# Side-chain replacements in a minibinder against an aminoglycoside phosphotransferase domain-containing protein

The target is an aminoglycoside phosphotransferase domain-containing protein from Herpotrichiellaceae, and the sequence used may represent a single domain. The site examined consists of β-strands and neighboring loops.

Target sequence: MCRTTQAKKIITSLKAIPLRPQYHMENSPKFGLRRPLDGLTYKFHLEGGDAKESVYVRSDSAVKMIFDRDFGWSIWDDPDLSASRTLLGRVWDVPVINQGDRPPEGVWVSRKADKSYVYILEYLE

Starting 65-residue binder: QGFLDEEDGEPSVNDAIAALRVMKKKGYSKRKLYLLVKLFIKSNNFSPKDKKKLLKAFKKIVKEP

Predicted starting complex, target first:
């Protein structure tokens, strides 16, 4: 049973140009959430918007960072930010009233079940 | 898989210690580092042994340049 199309060989020979970065790489990541123990970093790039209307998205998933009226800069698991969205994390020590036009650097806390996870938000520029 | 992939890593006292070192390097005061220790303990339900390890690491870290 062959599911492979033969068009792949023709396309490869016509596309001698180096691959552009994937669409998520054209917009360089703005910040990372770094796991302190081993340095694993979840990178976010600007999807669109300005100031507090900005939407950042994780480069390899649909997880989004937005400014929410009630939670401030916060991370959500719903790509459409629907009413069924789930809060994944937010900054630990910056009250919403003190937050500016971009996600604050520092300690971020993510919660799953009865466990909490700690990350460090750092800008990558 | 629409979240930070916490399932790929276990929360541990070593994660908390590493975070303290980063924040010390960023200029957090002794008082603010202690508040971070309290956050880590409250948030992660560490065992008594791990709480002791974290507090020992905190005392060492606050003395570093």
């Amino acid at each position: 049973m062959c599911r492979t199309t033969q068009a792949k060989k023709i396309i490869t020979s016509l596309k001698a140009i180096p691959l552009r970065p994937q669409y998520h790489m054209e917009n360089s990541p703005k910040f990372g959430l770094r796991r302190p123990l081993d340095g694993l970093t979840y990178k976010f790039h600007l999807e669109g918007g300005d100031a507090k209307e900005s939407v950042y998205v994780r480069s390899d998933s649909a997880v989004k960072m937005i400014f929410d009226r009630d939670f401030g800069w916060s991370i959500w698991d719903d790509p459409d930010l629907s009413a069924s969205r789930t809060l994944l994390g937010r900054v630990w020590d910056v009250p919403v009233i003190n937050q500016g036009d971009r996600p604050p650097e520092g300690v971020w806390v993510s919660r799953k079940a009865d466990k909490s996870y700690v990350y460090i938000l750092e800008y990558l520029e | 898989q629409g979240f930070l992939d916490e399932e790929d890593g276990e929360p541990s006292v070593n994660d908390a210690i590493a975070a303290l070192r980063v924040m010390k390097k960023k200029g957090y005061s002794k008082r603010k580092l202690y508040l971070l220790v309290k956050l880590f303990i409250k948030s992660n339900n560490f065992s008594p042994k791990d709480k002791k390890k974290l507090l020992k690491a905190f005392k060492k870290i606050v003395k570093e340049p």

All structures and binding effects described here are computed, not measured. Each variant is built on and compared with the reference, the best design up to that point. The first reference is the starting binder, which has no reliably modelled position on the target.

## L4F

Binder Leu4 lies in the N-terminal loop and has no assignable contacts. With phenylalanine there, predicted binding is unchanged, and the replacement is not kept. The modelled ring lies against target Leu33, Tyr42, Phe44, Ile75 and Tyr119, and its backbone hydrogen-bonds to target Arg58, but these contacts bring no evident advantage.

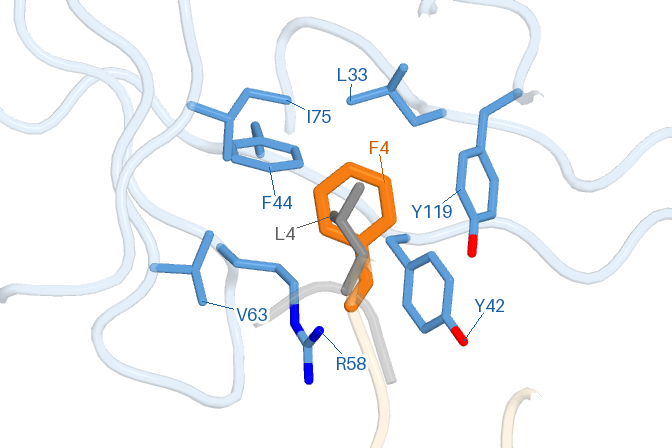
L4F with target Leu33, Tyr42, Phe44, Arg58, Ile75 and Tyr119, showing the old side chain in gray, the new one in orange and the target's residues in blue. The close-ups each come from a single predicted structure, whose polar contacts are dashed; a bond that most other predictions lack is treated as absent in the text.

## S12P and L35R

Binder Ser12, in helix 1, and Leu35, in helix 2, likewise have no defined partners. Replacing both improves predicted binding, and this variant becomes the reference. Pro12 contacts target Lys115, while binder Arg35 lies against target Trp92 and forms a salt bridge with Asp93. The charge pair may anchor helix 2 and proline may stiffen the start of helix 1, but their contributions are not separated.

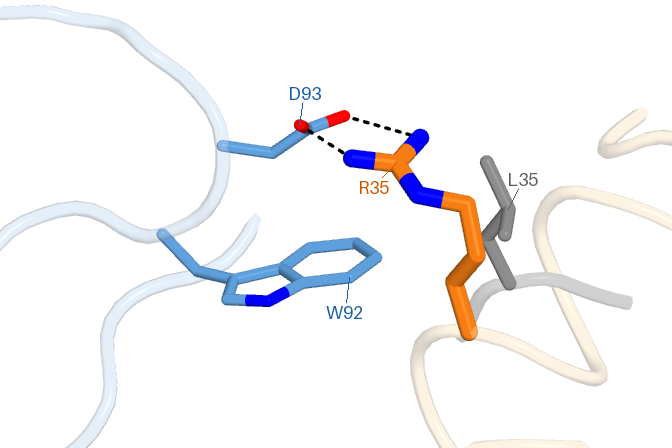
L35R with target Trp92 and Asp93.

## L39F

Binder Leu39, in helix 2, rests against target Trp92. The phenylalanine variant is predicted to bind more tightly and is carried forward. Its ring reaches both Trp92 and Val109 of the target, and binder Ser43 gains a backbone hydrogen bond to target Arg111. The larger, flat side chain probably covers this nonpolar patch more completely.

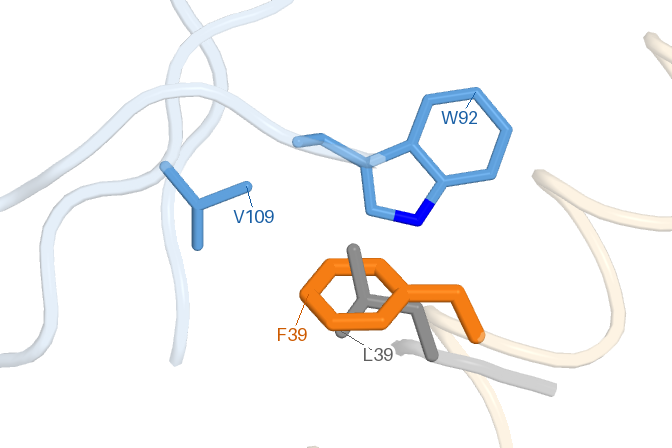
L39F with target Trp92 and Val109.

## F39Y

Binder Phe39 spans target Trp92 and Val109. Adding a hydroxyl is predicted to be harmful, so phenylalanine stays. Tyr39 keeps both partners and hydrogen-bonds to target Ser116, but binder Leu36 loses target Val107 and binder Ser43 loses its bond to target Arg111. Accommodating the hydroxyl may shift the helix at a cost that the new bond does not repay.

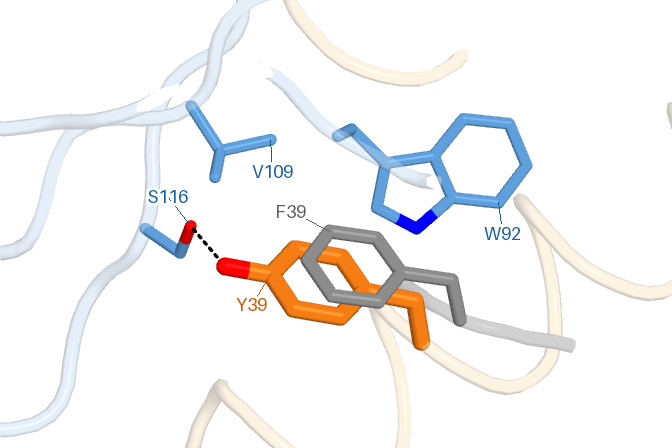
F39Y with target Trp92, Val109 and Ser116.

## F39R

Arginine next replaces the binder ring that covers target Trp92 and Val109. Predicted binding is greatly reduced, and the reference stands. Arg39 still touches Trp92 but leaves Val109 and brings a positive charge close to target Arg111. Binder Ala19 and Met23 also lose target Pro36 and Ile120, respectively. Repulsion and poorer nonpolar coverage probably combine to unsettle the interface.

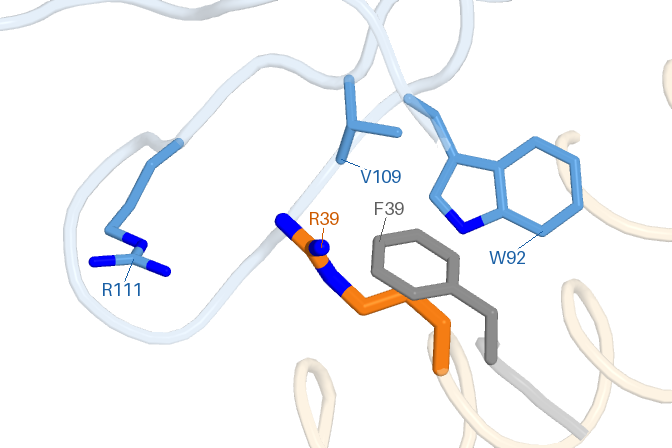
F39R with target Trp92, Val109 and Arg111.

## S43K

Binder Ser43, at the end of helix 2, makes a backbone hydrogen bond to target Arg111. The predicted effect of lysine is negative, and serine is retained. Lys43 contacts target Ser116 but loses that bond and places its charge near Arg111. As at position 39, repulsion between like charges is a plausible cause.

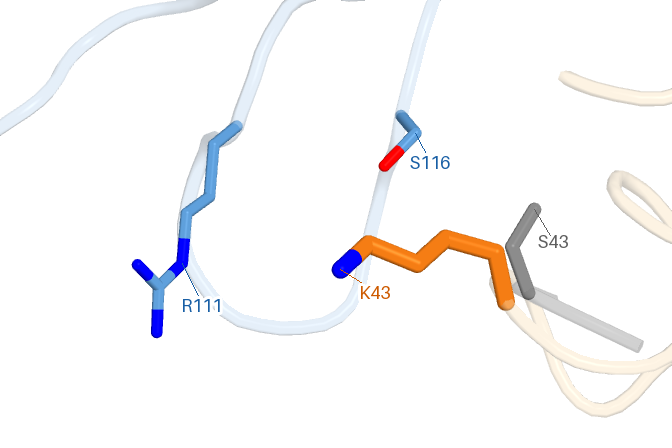
S43K with target Arg111 and Ser116.

## E6K, D15I and L36Y

Binder Glu6, in the N-terminal loop, hydrogen-bonds to target Ser110 and Tyr119 and lies against Tyr117. Binder Asp15, in helix 1, grazes target Pro36, Leu37 and Tyr117, while binder Leu36, in helix 2, contacts target Trp92 and Val107. The triple variant is predicted to bind far more weakly and is discarded. It can no longer be placed reliably on the target. Charge reversal, lost polarity or added bulk could each contribute.

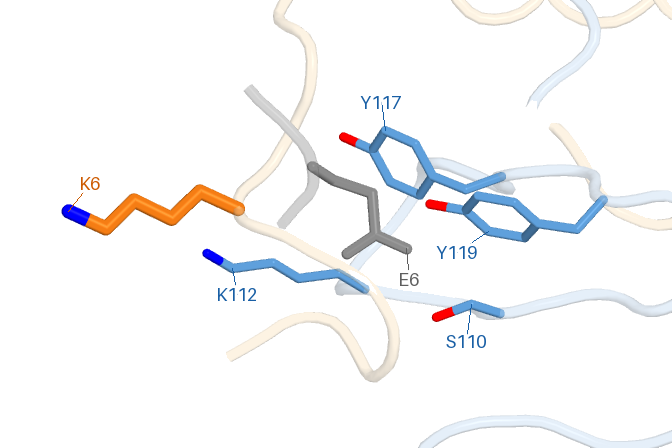
E6K with target Ser110, Lys112, Tyr117 and Tyr119.

## F3L, L4F and M23L

In the binder's N-terminal loop, Phe3 contacts target Leu33, Ile75, Leu88, Ser110 and Tyr119, and Leu4 contacts target Tyr42 and Tyr119. Binder Met23, in helix 1, meets target Val107 and Ile120. Together the replacements are predicted to be beneficial, and all enter the reference.

Leu3 sits against target Phe44, Ile75 and Leu88 and preserves a backbone bond to Arg58. Phe4 adds target Ser110, and Leu23 keeps the methionine's partners. Binder Glu7 takes over target Tyr117 and Tyr119 from Glu6, and binder Val22 reaches target Ile120. Better nonpolar fit may explain the gain, although no single replacement can be credited.

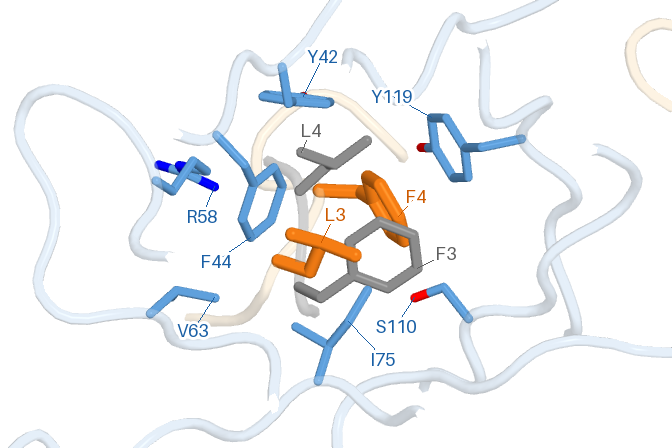
F3L and L4F with target Tyr42, Phe44, Arg58, Ile75, Ser110 and Tyr119.

## G2P and E6Q

Binder Gly2 only brushes target Arg58 and Leu88. Binder Glu6 now contacts target Leu40 and hydrogen-bonds to Tyr42 and, through its backbone, to target Arg35. The pair is predicted to be neutral and is not adopted. Pro2 has no persistent partner, and Gln6 makes only marginal contact with target Arg35 and Tyr42, suggesting that the glutamate's bonds are dispensable here.

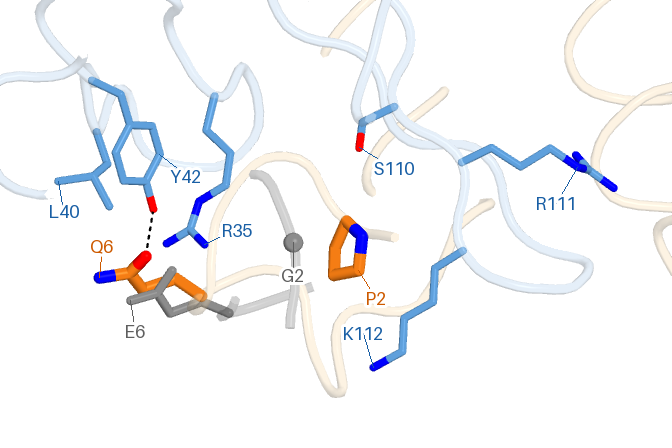
G2P and E6Q near target Arg35, Leu40 and Tyr42, with the old binder laid onto the new pose.

## A18G and L23R

On binder helix 1, Ala18 touches target Pro36 and Leu37, and Leu23 touches target Val107 and Ile120. The predicted effect of replacing both is strongly negative, leaving the reference in place. The variant has no dependable binding orientation. Glycine removes a methyl group and tends to destabilize helices, while arginine brings charge to a nonpolar patch, so either could be responsible.

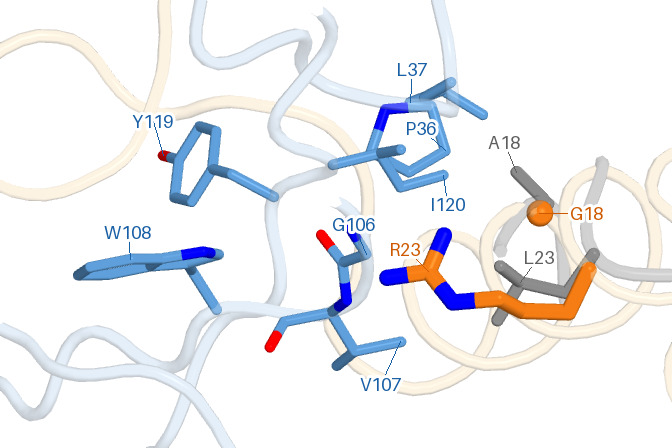
A18G and L23R near target Pro36, Leu37, Val107 and Ile120, with the variant laid onto the earlier design's pose.

## F39D

Aspartate replaces binder Phe39, which still covers target Trp92 and Val109. This variant is predicted to bind more weakly and is set aside. Asp39 hydrogen-bonds to Trp92 but gives up the nonpolar contacts. Since leucine, tyrosine, arginine and aspartate all fare worse than phenylalanine, the patch appears to favor an aromatic ring without polar groups.

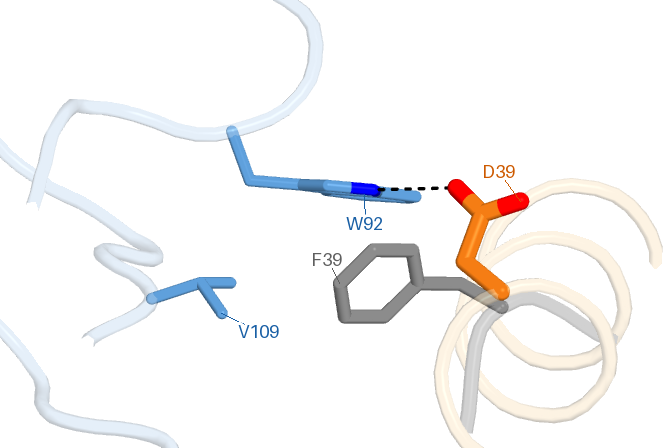
F39D with target Trp92 and Val109.

## Y28F

Binder Tyr28, in the loop between the helices, skims target Gly106 and Val107. Removing its hydroxyl is predicted to be harmless, and the reference is unchanged. Phe28 settles against Val107 without evident benefit, so the hydroxyl probably matters little.

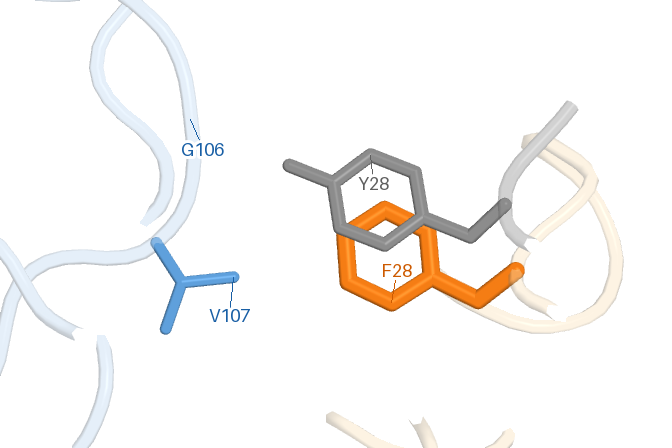
Y28F with target Gly106 and Val107.

## E7D

Binder Glu7, in the N-terminal loop, lies against target Tyr117 and hydrogen-bonds to Tyr119. Shortening it leaves predicted binding unchanged, and glutamate remains. Asp7 makes no lasting target contact, while binder Val22 gains target Arg34. The lost bond may be worth little in an exposed loop, where water competes for it.

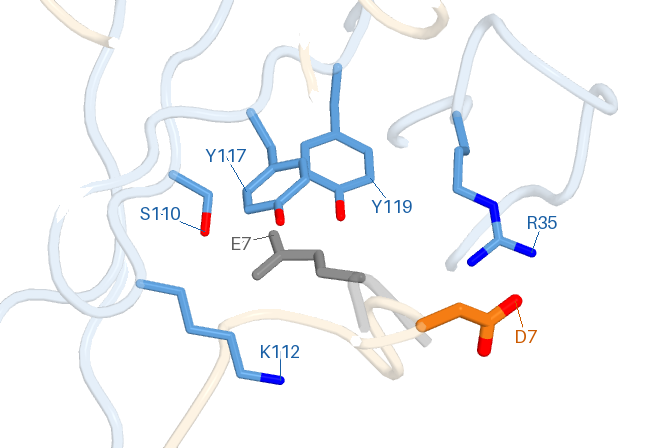
E7D with target Ser110, Lys112, Tyr117 and Tyr119.

## F4L

Binder Phe4 contacts target Tyr42, Ser110 and Tyr119. Restoring leucine is predicted to be neutral, and the reference keeps phenylalanine. Leu4 retains both tyrosines, and binder Glu6 takes back target Tyr117 and Tyr119 from Glu7. The earlier gain from F3L, L4F and M23L therefore probably owes more to position 3, position 23 or both.

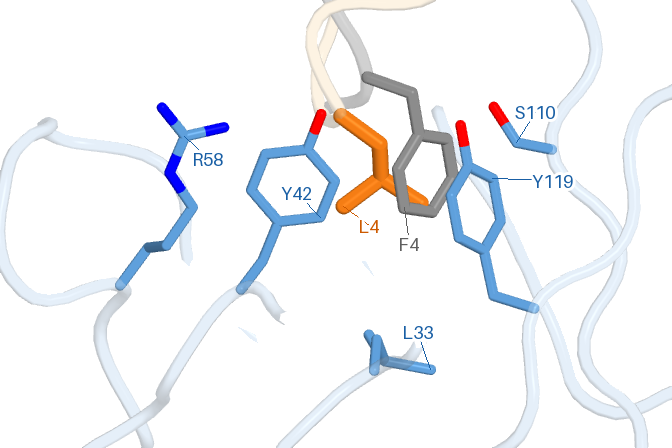
F4L with target Tyr42, Ser110 and Tyr119.

## D15N

Binder Asp15, in helix 1, makes only glancing contact with target Arg35, Pro36, Leu37 and Tyr117. Asparagine is predicted to be helpful and joins the reference. Asn15 lies against target Tyr117 and hydrogen-bonds to the backbone of Val118, while binder Glu10 gains a backbone bond to Tyr117. The amide can donate hydrogen bonds and is easier to bury than a carboxylate, which may suit this strand.

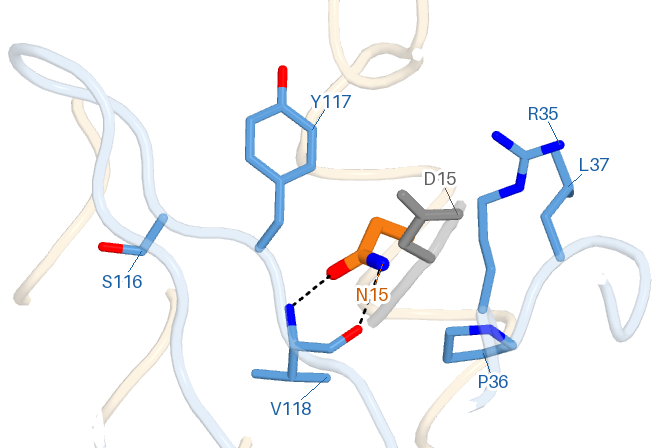
D15N with target Pro36, Leu37, Tyr117 and Val118.

## N15R, L23I and S43W

Binder Asn15 touches target Tyr117 and bonds to the Val118 backbone, and binder Leu23 contacts target Val107 and Ile120. Binder Ser43 hydrogen-bonds to target Arg111 and Ser116. With all three replaced, predicted binding is sharply reduced, and none is kept. Ile23 preserves its partners, whereas Arg15 and Trp43 touch target Tyr117 and Arg111, respectively, without the former hydrogen bonds. Losing these bonds is a plausible cause, although no replacement is isolated.

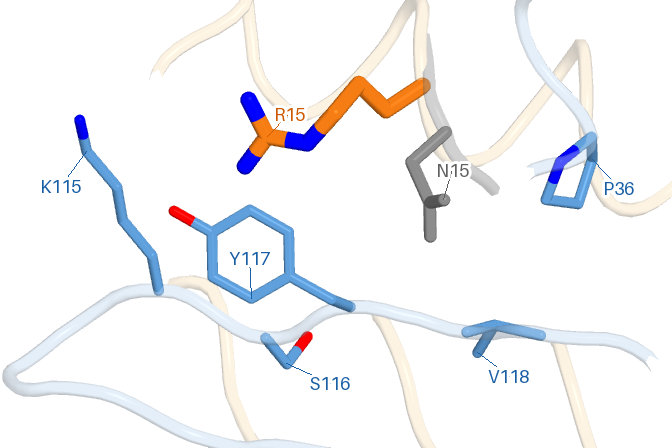
N15R with target Pro36, Ser116, Tyr117 and Val118.

## The resulting design

The best design carries F3L, L4F, S12P, D15N, M23L, L35R and L39F. It has a confidently modelled interface and is predicted to bind far more tightly than the starting binder.

Final sequence: QGLFDEEDGEPPVNNAIAALRVLKKKGYSKRKLYRLVKFFIKSNNFSPKDKKKLLKAFKKIVKEP

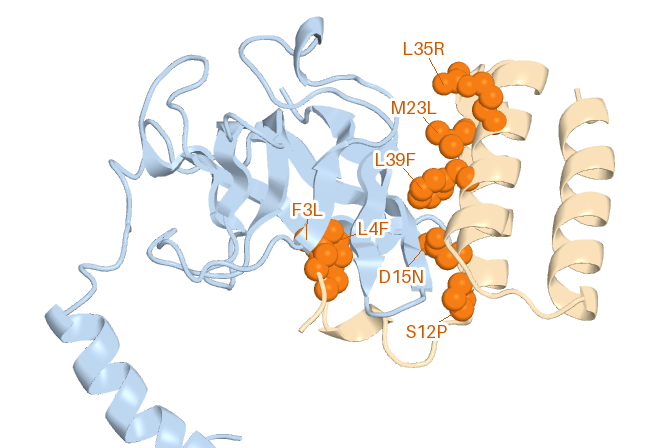
The whole final complex, with the target in pale blue, the binder in pale orange and side chains that differ from the start as orange spheres.

## What the target wants from a binder

The predictions most clearly favor phenylalanine at binder position 39, over target Trp92 and Val109, and a neutral amide at binder position 15, bonded to the target Val118 backbone. They also prefer serine to lysine at binder position 43, beside target Arg111.

Support from combined replacements is less specific. It favors binder Arg35 opposite target Asp93, binder Pro12 near target Lys115, and a nonpolar face on helix 1, with binder Ala18 against target Pro36 and Leu37 and binder Leu23 against target Val107 and Ile120. In the binder's N-terminal loop, nonpolar residues at positions 3 and 4 cover target Ile75, Tyr42 and Tyr119, with leucine or phenylalanine serving equally at 4. Binder positions 2, 6, 7 and 28 tolerate some substitution.

The predictions argue against positive charge near target Arg111, polar groups at binder position 39, and trading good nonpolar fit for an extra hydrogen bond.